Target, a Holliday junction resolvase from a Nitrososphaerales archaeon: MVCLGSAYVRGRSAEYWVKGLLEDQGYLVIRSAASHTPIDLLAAKDGVRLAVQVKVKSRFTKEEKSELMKWAKHFEAKPILATKNRGRWVLKEVV

Starting binder, a nanobody (VHH): DVQLQASGGGSVQAGGSLRLSCVASQNLSPPTEMGWYRQVPGSQRERVALILGEVKHYAGSVEGRFTISRDNAKNSIYLQMNNLKPEDSAVYYCRADYRGSYWGQGTQVTVSS

Computed backbone of the complex, before any changes:
């Protein structure tokens, strides 16, 4: 039985939602397991690679930014932060 | 079906600028990916610039010179092309990706020495 009210479950639902949004754009997407990596989703299409971290309500720390950029560099992917603003998902490149 | 109409092409001397526009027939709100491709006769279309939400991608040959932007209220994307070079001469096509790919008709860009 899945506990639908927990923050852990809500965080995973967000990752699945963002995965679906990228798939609708024609990206092939894999979702990272709970592996303590900065990448929640790795997506690729036509020579474009995205390393995506999904954030629902917690702030994006300088440490998290540094780790995401490091991992994205080694995957030759753009580091992307996905956040939910007023019910809409926004994708931004981390710089 | 989504219909895309590209415009803004023309002839310009090297070093000049042009701004391309692409209007979609219906609302293509984010996160619909849109972009610009270009083709010279005898070659495959090549990616020039993409925009997905606030994320932008550029071909290495145009990075720093071209800027893609999006106006969701006008269902439009734009390509500002600065410091144009003869090798930028091509037919430019806009594209939208949403559960399929949709292409606009091309607009010719010609850059003379």
């Amino acid at each position: 039985m899945v506990c639908l009210g927990s923050a852990y479950v809500r965080g995973r639902s967000a990752e699945y939602w963002v995965k679906g949004l990228l798939e609708d754009q024609g990206y092939l997407v894999i979702r990272s397991a709970a592996s303590h990596t900065p990448i929640d989703l790795l997506a690729a299409k036509d020579g474009v690679r995205l390393a995506v971290q999904v954030k629902v309500k917690s702030r994006f720390t300088k440490e998290e930014k540094s780790e995401l950029m490091k991992w994205a560099k080694h995957f030759e992917a753009k580091p992307i932060l996905a956040t939910k603003n007023r019910g809409r998902w926004v994708l931004k490149e981390v710089v | 079906d989504v219909q895309l109409q590209a415009s803004g092409g023309g002839s310009v001397q090297a070093g000049g600028s042009l701004r391309l526009s692409c209007v979609a027939s219906q609302n293509l709100s984010p996160p619909t990916e849109m972009g610009w491709y270009r083709q010279v006769p005898g070659s495959q279309r090549e990616r020039v610039a993409l925009i997905l939400g606030e994320v932008k991608h550029y071909a290495g040959s145009v990075e720093g010179r071209f800027t893609i932007s999006r106006d969701n209220a006008k269902n439009s994307i734009y390509l500002q092309m600065n410091n144009l070079k003869p090798e930028d001469s091509a037919v430019y096509y806009c594209r939208a990706d949403y559960r399929g790919s949709y292409w606009g008709q091309g607009t010719q860009v010609t850059v003379s020495s």

The site on the target spans a helical stretch from Trp17 to Gln25, the following Tyr27, a region from Lys45 to Leu50, and strand residues Lys78, Ile80 and Arg88 to Glu93. Positions are numbered sequentially along each chain, not by an antibody scheme.

In the starting binder, CDR1 meets the target's Leu21, Gln25, Tyr27 and Lys45. CDR2 lies along the strand containing target Leu91, CDR3 faces target Asp24, Gln25 and Lys45, and framework Arg47 hydrogen-bonds to the backbone of target Asp46.

All structures here are models, and every effect on binding is computed from them rather than measured. Each variant is built on and compared with the reference, initially the starting design, and its edits are kept only if it becomes the new reference.

## Variant 1: position 54

The CDR2 edit p.Glu54Lys is predicted to impair binding. In the reference, binder Glu54 forms a main-chain hydrogen bond with target Leu91 and rests against target Lys92. With lysine, the model finds no reliable binding mode. A positive charge beside Lys92 is plausibly unwelcome.

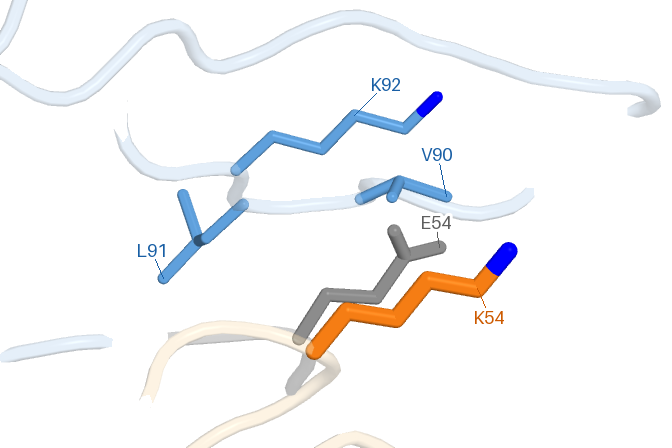
p.Glu54Lys overlaid on the reference pose, with the old side chain in gray, the new one in orange, and target Val90, Leu91 and Lys92 in blue. Each close-up shows one of several predicted models, with close polar atoms joined by dashes; the description keeps to bonds found in a majority of the models.

## Variant 2: position 97

With p.Asp97Leu in CDR3, predicted affinity is lower. Binder Asp97 lies against target Gln25 and forms a salt bridge with target Lys45, whereas the leucine variant cannot be placed with confidence. A purely hydrocarbon side chain may fit poorly among such polar neighbors.

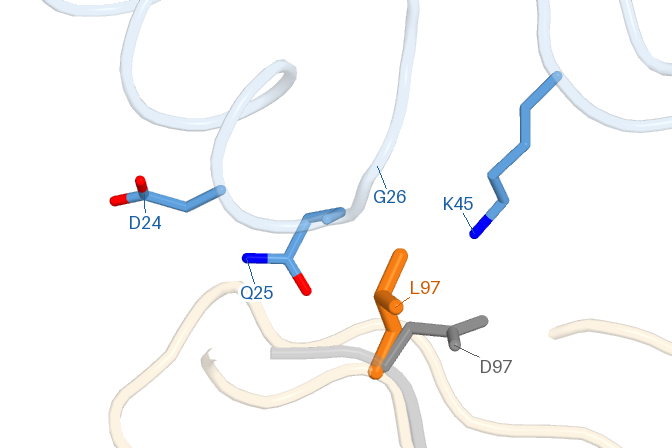
p.Asp97Leu overlaid on the reference pose, near target Asp24, Gln25 and Lys45.

## Variant 3: positions 53, 97 and 99

The combination p.Gly53Asn + p.Asp97Ser + p.Arg99Ile is predicted to destabilize the complex. Binder Gly53 only grazes target Leu91, but Asp97 pairs with target Lys45, and Arg99 holds target Asp24 by a salt bridge and a main-chain hydrogen bond. Neither serine nor isoleucine can supply a charge. No dependable pose emerges, and the edits cannot be judged separately.

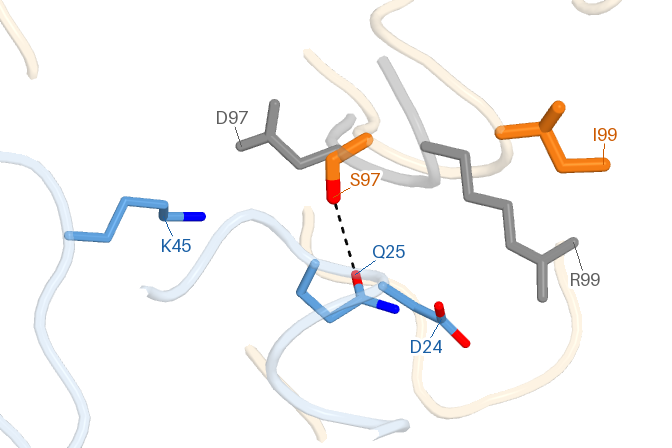
p.Asp97Ser and p.Arg99Ile, with target Asp24, Gln25 and Lys45.

## Variant 4: positions 98 and 99

A binder carrying p.Tyr98Arg + p.Arg99Gly is less likely to bind, by the model. Both original CDR3 residues contact target Asp24, and the variant's placement is uncertain. Moving the arginine back one position apparently does not compensate for losing the aromatic ring and making the loop more flexible.

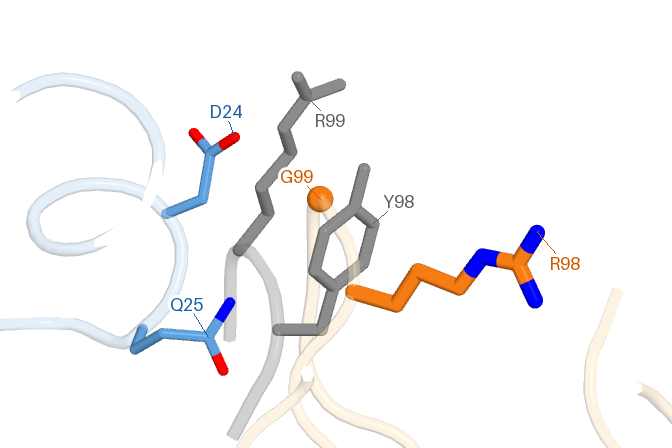
p.Tyr98Arg and p.Arg99Gly, with target Asp24 and Gln25.

## Variant 5: position 32

The CDR1 edit p.Thr32Val is predicted to be neutral. Threonine and the similarly shaped valine both just brush target Gln25, so the hydroxyl seems to contribute little. Binder Leu52 loses contact with target Tyr27 at no evident cost. The reference is unchanged.

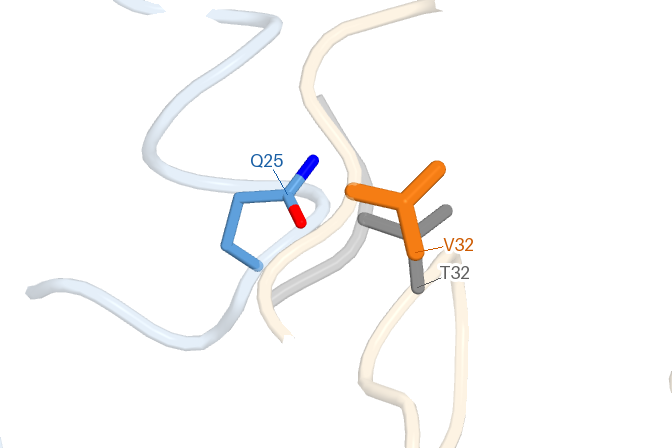
p.Thr32Val beside target Gln25.

## Variant 6: positions 31, 32 and 57

Together, p.Pro31Tyr + p.Thr32Asn + p.His57Ile are predicted to improve binding, and this variant becomes the reference. Binder Pro31 contacts only target Leu21. Tyrosine keeps that contact, reaches target Trp89 and hydrogen-bonds to its backbone. Its own backbone also bonds to target Gln25, and unlike proline it has an amide hydrogen to donate.

Binder Asn32 remains peripheral, while Ile57 keeps target Lys78 but loses Val48. Elsewhere, binder Leu52 and Arg99 lose packing against target Tyr27 and Asp24, respectively, and binder Arg95 approaches the like-charged target Lys45. Tyr31 is an attractive explanation for the gain, but it is not tested alone.

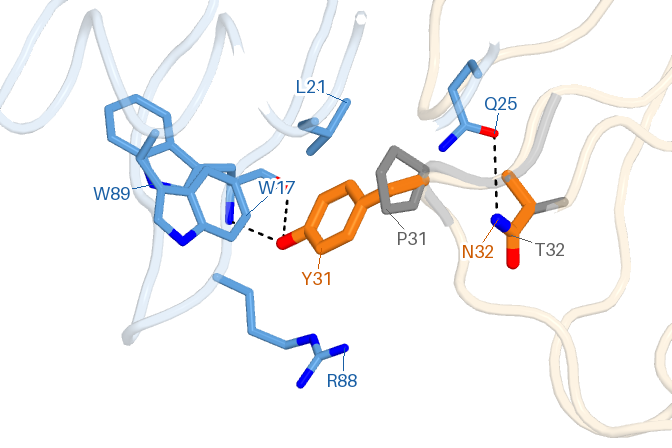
p.Pro31Tyr and p.Thr32Asn, with target Trp17, Leu21, Gln25, Arg88 and Trp89.

## Variant 7: positions 31 and 54

The pair p.Tyr31Trp + p.Glu54Thr is predicted to be deleterious, and the model settles on no clear pose. Tryptophan is bulkier than binder Tyr31 and lacks its hydroxyl, the likely link to the backbone of target Trp89. Threonine shortens the side chain that lies against target Val90 and Lys92. Either edit could be responsible.

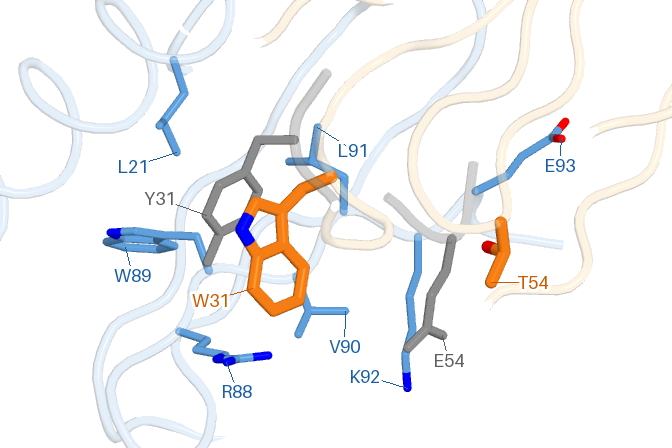
p.Tyr31Trp and p.Glu54Thr, with target Leu21 and Arg88 to Glu93.

## Variant 8: position 54

On its own, p.Glu54Thr is predicted to impair binding severely. No credible complex is modelled, although threonine could in principle keep the main-chain bond to target Leu91. Taken with the lysine variant, this suggests that the side chain matters: binder Glu54 offers both the length to reach target Val90 and Lys92 and a charge complementary to the latter.

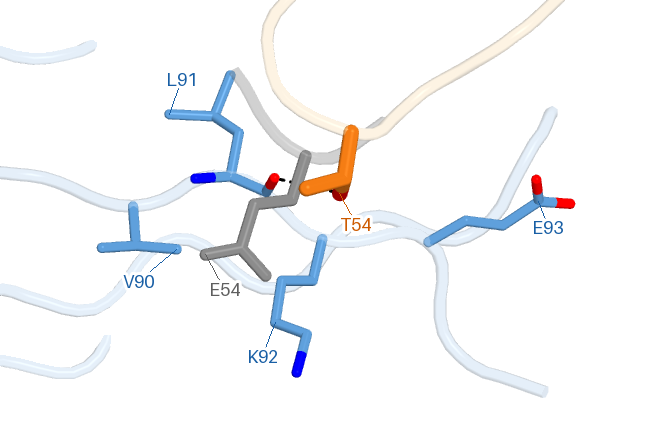
p.Glu54Thr beside target Val90, Leu91, Lys92 and Glu93.

## Variant 9: positions 31 and 97

For p.Tyr31Lys + p.Asp97Gly, predicted affinity is much lower. Lysine removes the binder's ring from target Leu21 and Trp89, and glycine leaves no side chain to meet target Gln25 or Lys45. Two parts of the interface are disturbed at once, and the resulting pose is too uncertain to show which matters more.

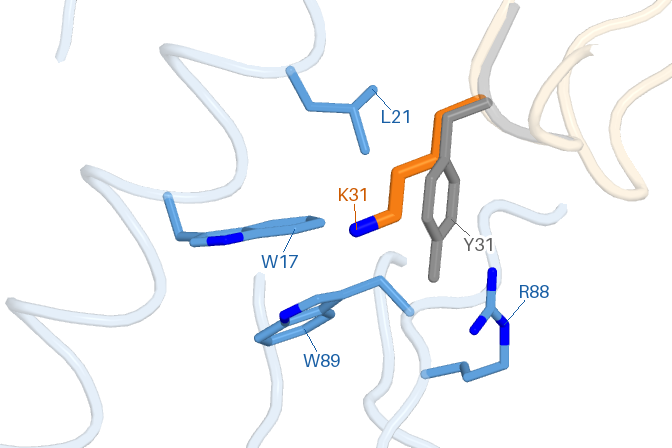
p.Tyr31Lys overlaid on the reference pose, near target Trp17, Leu21, Arg88 and Trp89.

## Variant 10: positions 32, 50 and 57

The set p.Asn32Gln + p.Leu50Phe + p.Ile57Trp leaves predicted affinity about the same and is not kept. Binder Gln32 still only skims target Gln25. Phe50 sits more firmly against target Val48, and Trp57 covers both Val48 and Lys78. Binder Tyr37 gains a hydrogen bond to target Asp46, while Arg47 bonds to the backbone of target Lys45 but also nears its positive charge. Added contacts need not bring a net predicted gain.

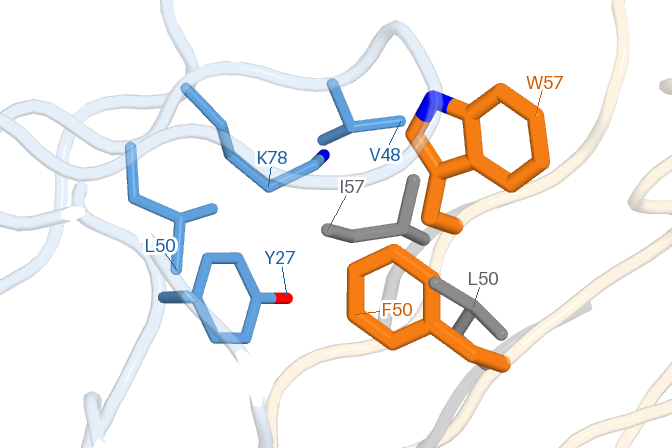
p.Leu50Phe and p.Ile57Trp, with target Tyr27, Val48, Leu50 and Lys78.

## Variant 11: positions 31 and 54

Combining p.Tyr31Phe + p.Glu54Thr is predicted to destabilize the complex greatly, leaving no trustworthy pose. Phenylalanine keeps the ring of binder Tyr31 but cannot hydrogen-bond through its side chain to target Trp89. However, Thr54 alone already carries a large predicted penalty, so this variant says little about the tyrosine hydroxyl.

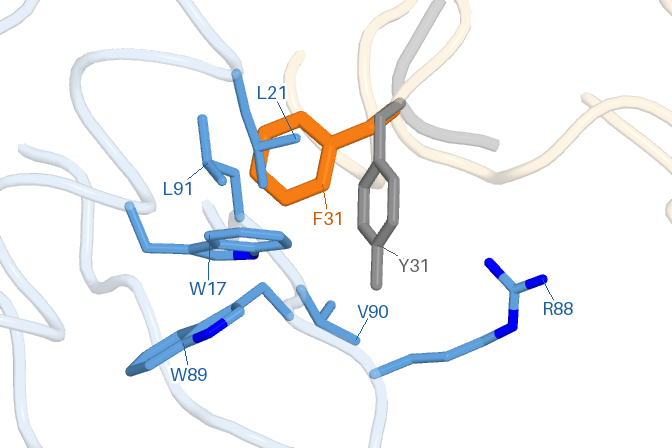
p.Tyr31Phe, with target Trp17, Leu21 and Arg88 to Leu91.

## Variant 12: positions 32, 52 and 53

With p.Asn32Val + p.Leu52Pro + p.Gly53Leu, the binder is far less likely to bind, by the model, and its orientation is unresolved. Valine at 32 was tolerated earlier, which points toward the CDR2 edits. Binder Leu52 rests on target Leu91, and Gly53 lightly touches it. Proline could distort this backbone, and leucine could crowd the space beside the target strand.

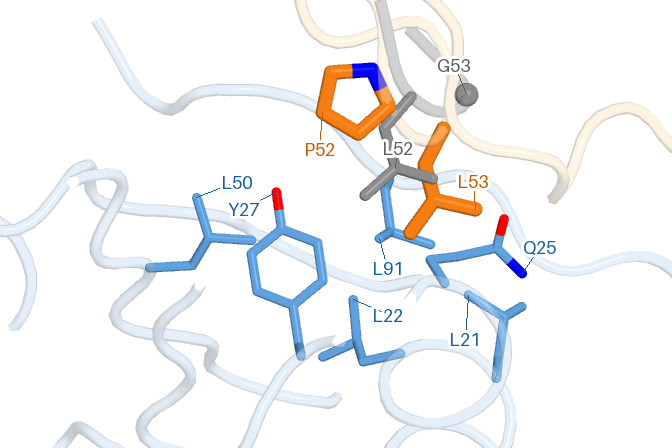
p.Leu52Pro and p.Gly53Leu overlaid on the reference pose, near target Leu21, Gln25, Tyr27 and Leu91.

## Variant 13: position 97

The edit p.Asp97Gln is predicted to be beneficial, giving a new reference. Glutamine stays against target Gln25 but gives up the salt bridge to target Lys45. A salt bridge between binder Arg95 and target Asp46 also disappears, so the contacts do not explain the gain. One possibility, consistent with the leucine result, is that this spot suits a long polar side chain, with neutrality an advantage near target Asp24.

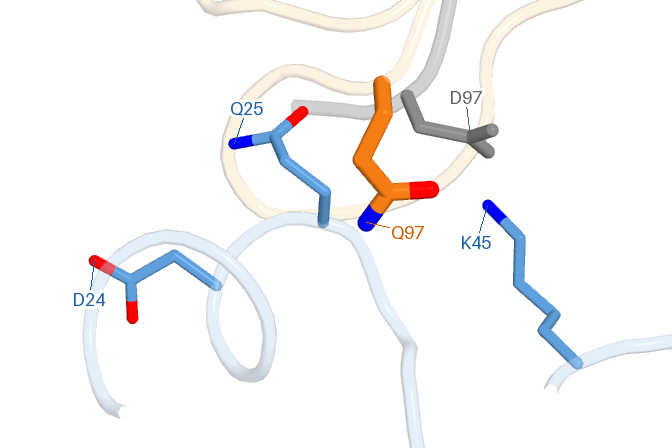
p.Asp97Gln, with target Asp24, Gln25 and Lys45.

## Variant 14: positions 30 and 53

The pair p.Pro30Asp + p.Gly53Ser is predicted to stabilize the complex substantially, and both edits enter the reference. Binder Pro30 has no consistent target contact, and Asp30 only grazes target Arg88. Ser53 turns glycine's glancing contact with target Leu91 into close packing and a hydrogen bond to its backbone.

Binder Val55 also gains a main-chain bond with Leu91, Tyr31 reaches target Trp17, and Arg47 again bonds to the backbone of target Asp46. A small hydroxyl-bearing residue may help seat CDR2 on the strand, although the contribution of Asp30 cannot be separated out.

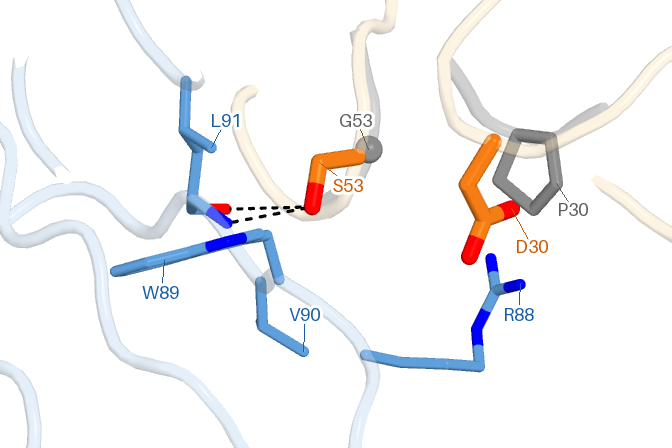
p.Pro30Asp and p.Gly53Ser, with target Arg88, Trp89, Val90 and Leu91.

## Variant 15: position 52

Introducing p.Leu52Ser lowers predicted affinity sharply. Binder Leu52 now nestles against target Leu21, and with serine the model cannot dock the binder convincingly. A small polar residue probably leaves this hydrophobic surface poorly covered.

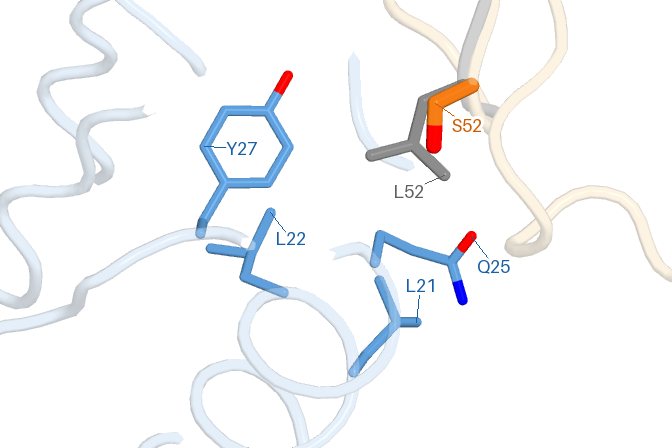
p.Leu52Ser overlaid on the reference pose, near target Leu21, Leu22, Gln25 and Tyr27.

## Variant 16: position 97

The reversion p.Gln97Asp is predicted to impair binding. Aspartate restores the salt bridge with target Lys45 but loses glutamine's packing against target Gln25. The model thus prefers glutamine in two backgrounds, perhaps because an exposed ion pair repays little of the cost of stripping water from its charges.

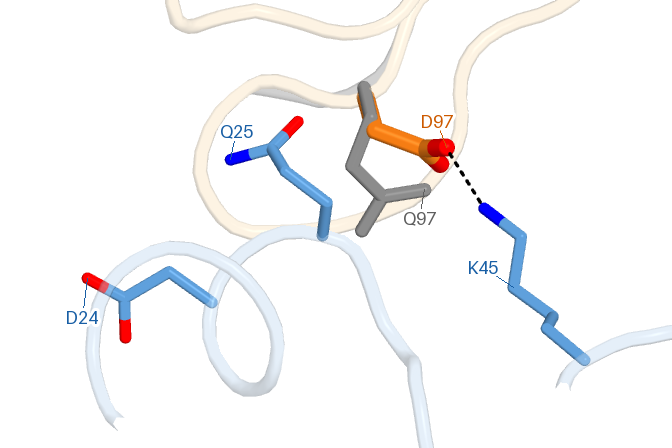
p.Gln97Asp, with target Asp24, Gln25 and Lys45.

## Variant 17: positions 50, 55 and 56

The CDR2 set p.Leu50Tyr + p.Val55Ile + p.Lys56Leu is predicted to be deleterious. Binder Tyr50 still brushes target Val48 but no longer Tyr27. Ile55 keeps target Ile80 and Leu91, including the main-chain bond, yet loses Lys92. Leu56 gives up lysine's faint contact with target Glu93. These small losses may together outweigh a new contact between binder Leu52 and target Gln25.

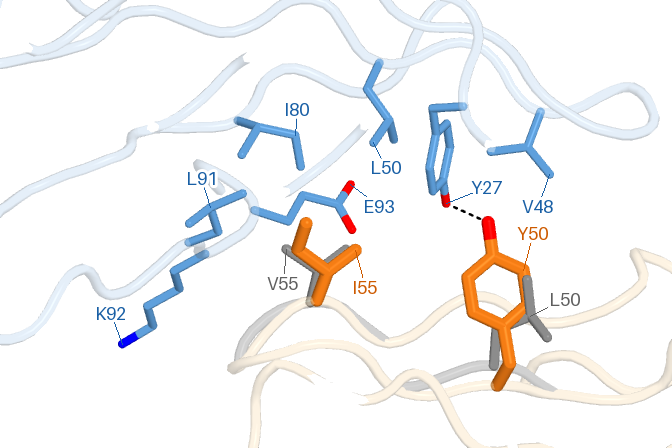
p.Leu50Tyr and p.Val55Ile, with target Tyr27, Val48, Ile80, Leu91 and Lys92.

## The design as a whole

The best design is variant 14, which differs from the start by p.Pro30Asp + p.Pro31Tyr + p.Thr32Asn + p.Gly53Ser + p.His57Ile + p.Asp97Gln. Its predicted affinity is much higher than the starting binder's, and its interface is modelled with confidence.

Final sequence: DVQLQASGGGSVQAGGSLRLSCVASQNLSDYNEMGWYRQVPGSQRERVALILSEVKIYAGSVEGRFTISRDNAKNSIYLQMNNLKPEDSAVYYCRAQYRGSYWGQGTQVTVSS

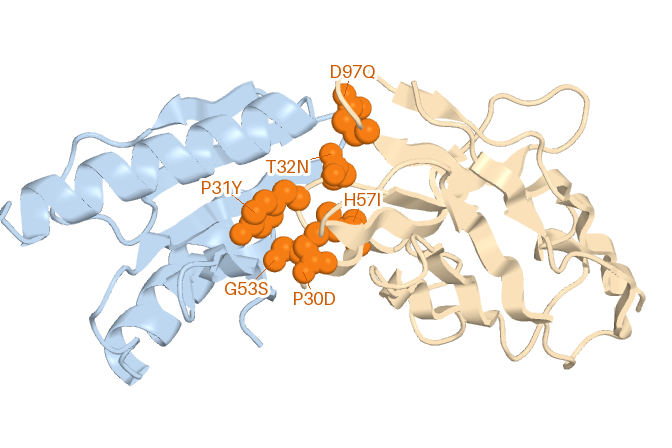
The final complex, with the target in pale blue, the binder in pale orange and side chains that differ from the start as orange spheres.

The predictions favor a binder whose CDR2 hydrogen-bonds to the backbone of target Leu91, with a small serine at 53, a long acidic glutamate at 54 beside target Lys92, and valine at 55 against target Ile80. The target's hydrophobic face is covered by binder Leu52 at Leu21 and by Tyr31 across Trp17, Leu21 and Trp89. Around target Gln25, the model prefers neutral, polar glutamine at 97, while binder Glu33, never edited, bonds to target Gln25, Tyr27 and Lys45.

Support is firmest for Leu52, Glu54 and Gln97, since the other choices were not isolated. Position 32 appears permissive, and added aromatic bulk at 50 and 57 brings no predicted gain. The predictions argue against serine at 52, lysine or threonine at 54, leucine at 97, and trading Gln97 for aspartate merely to make a salt bridge.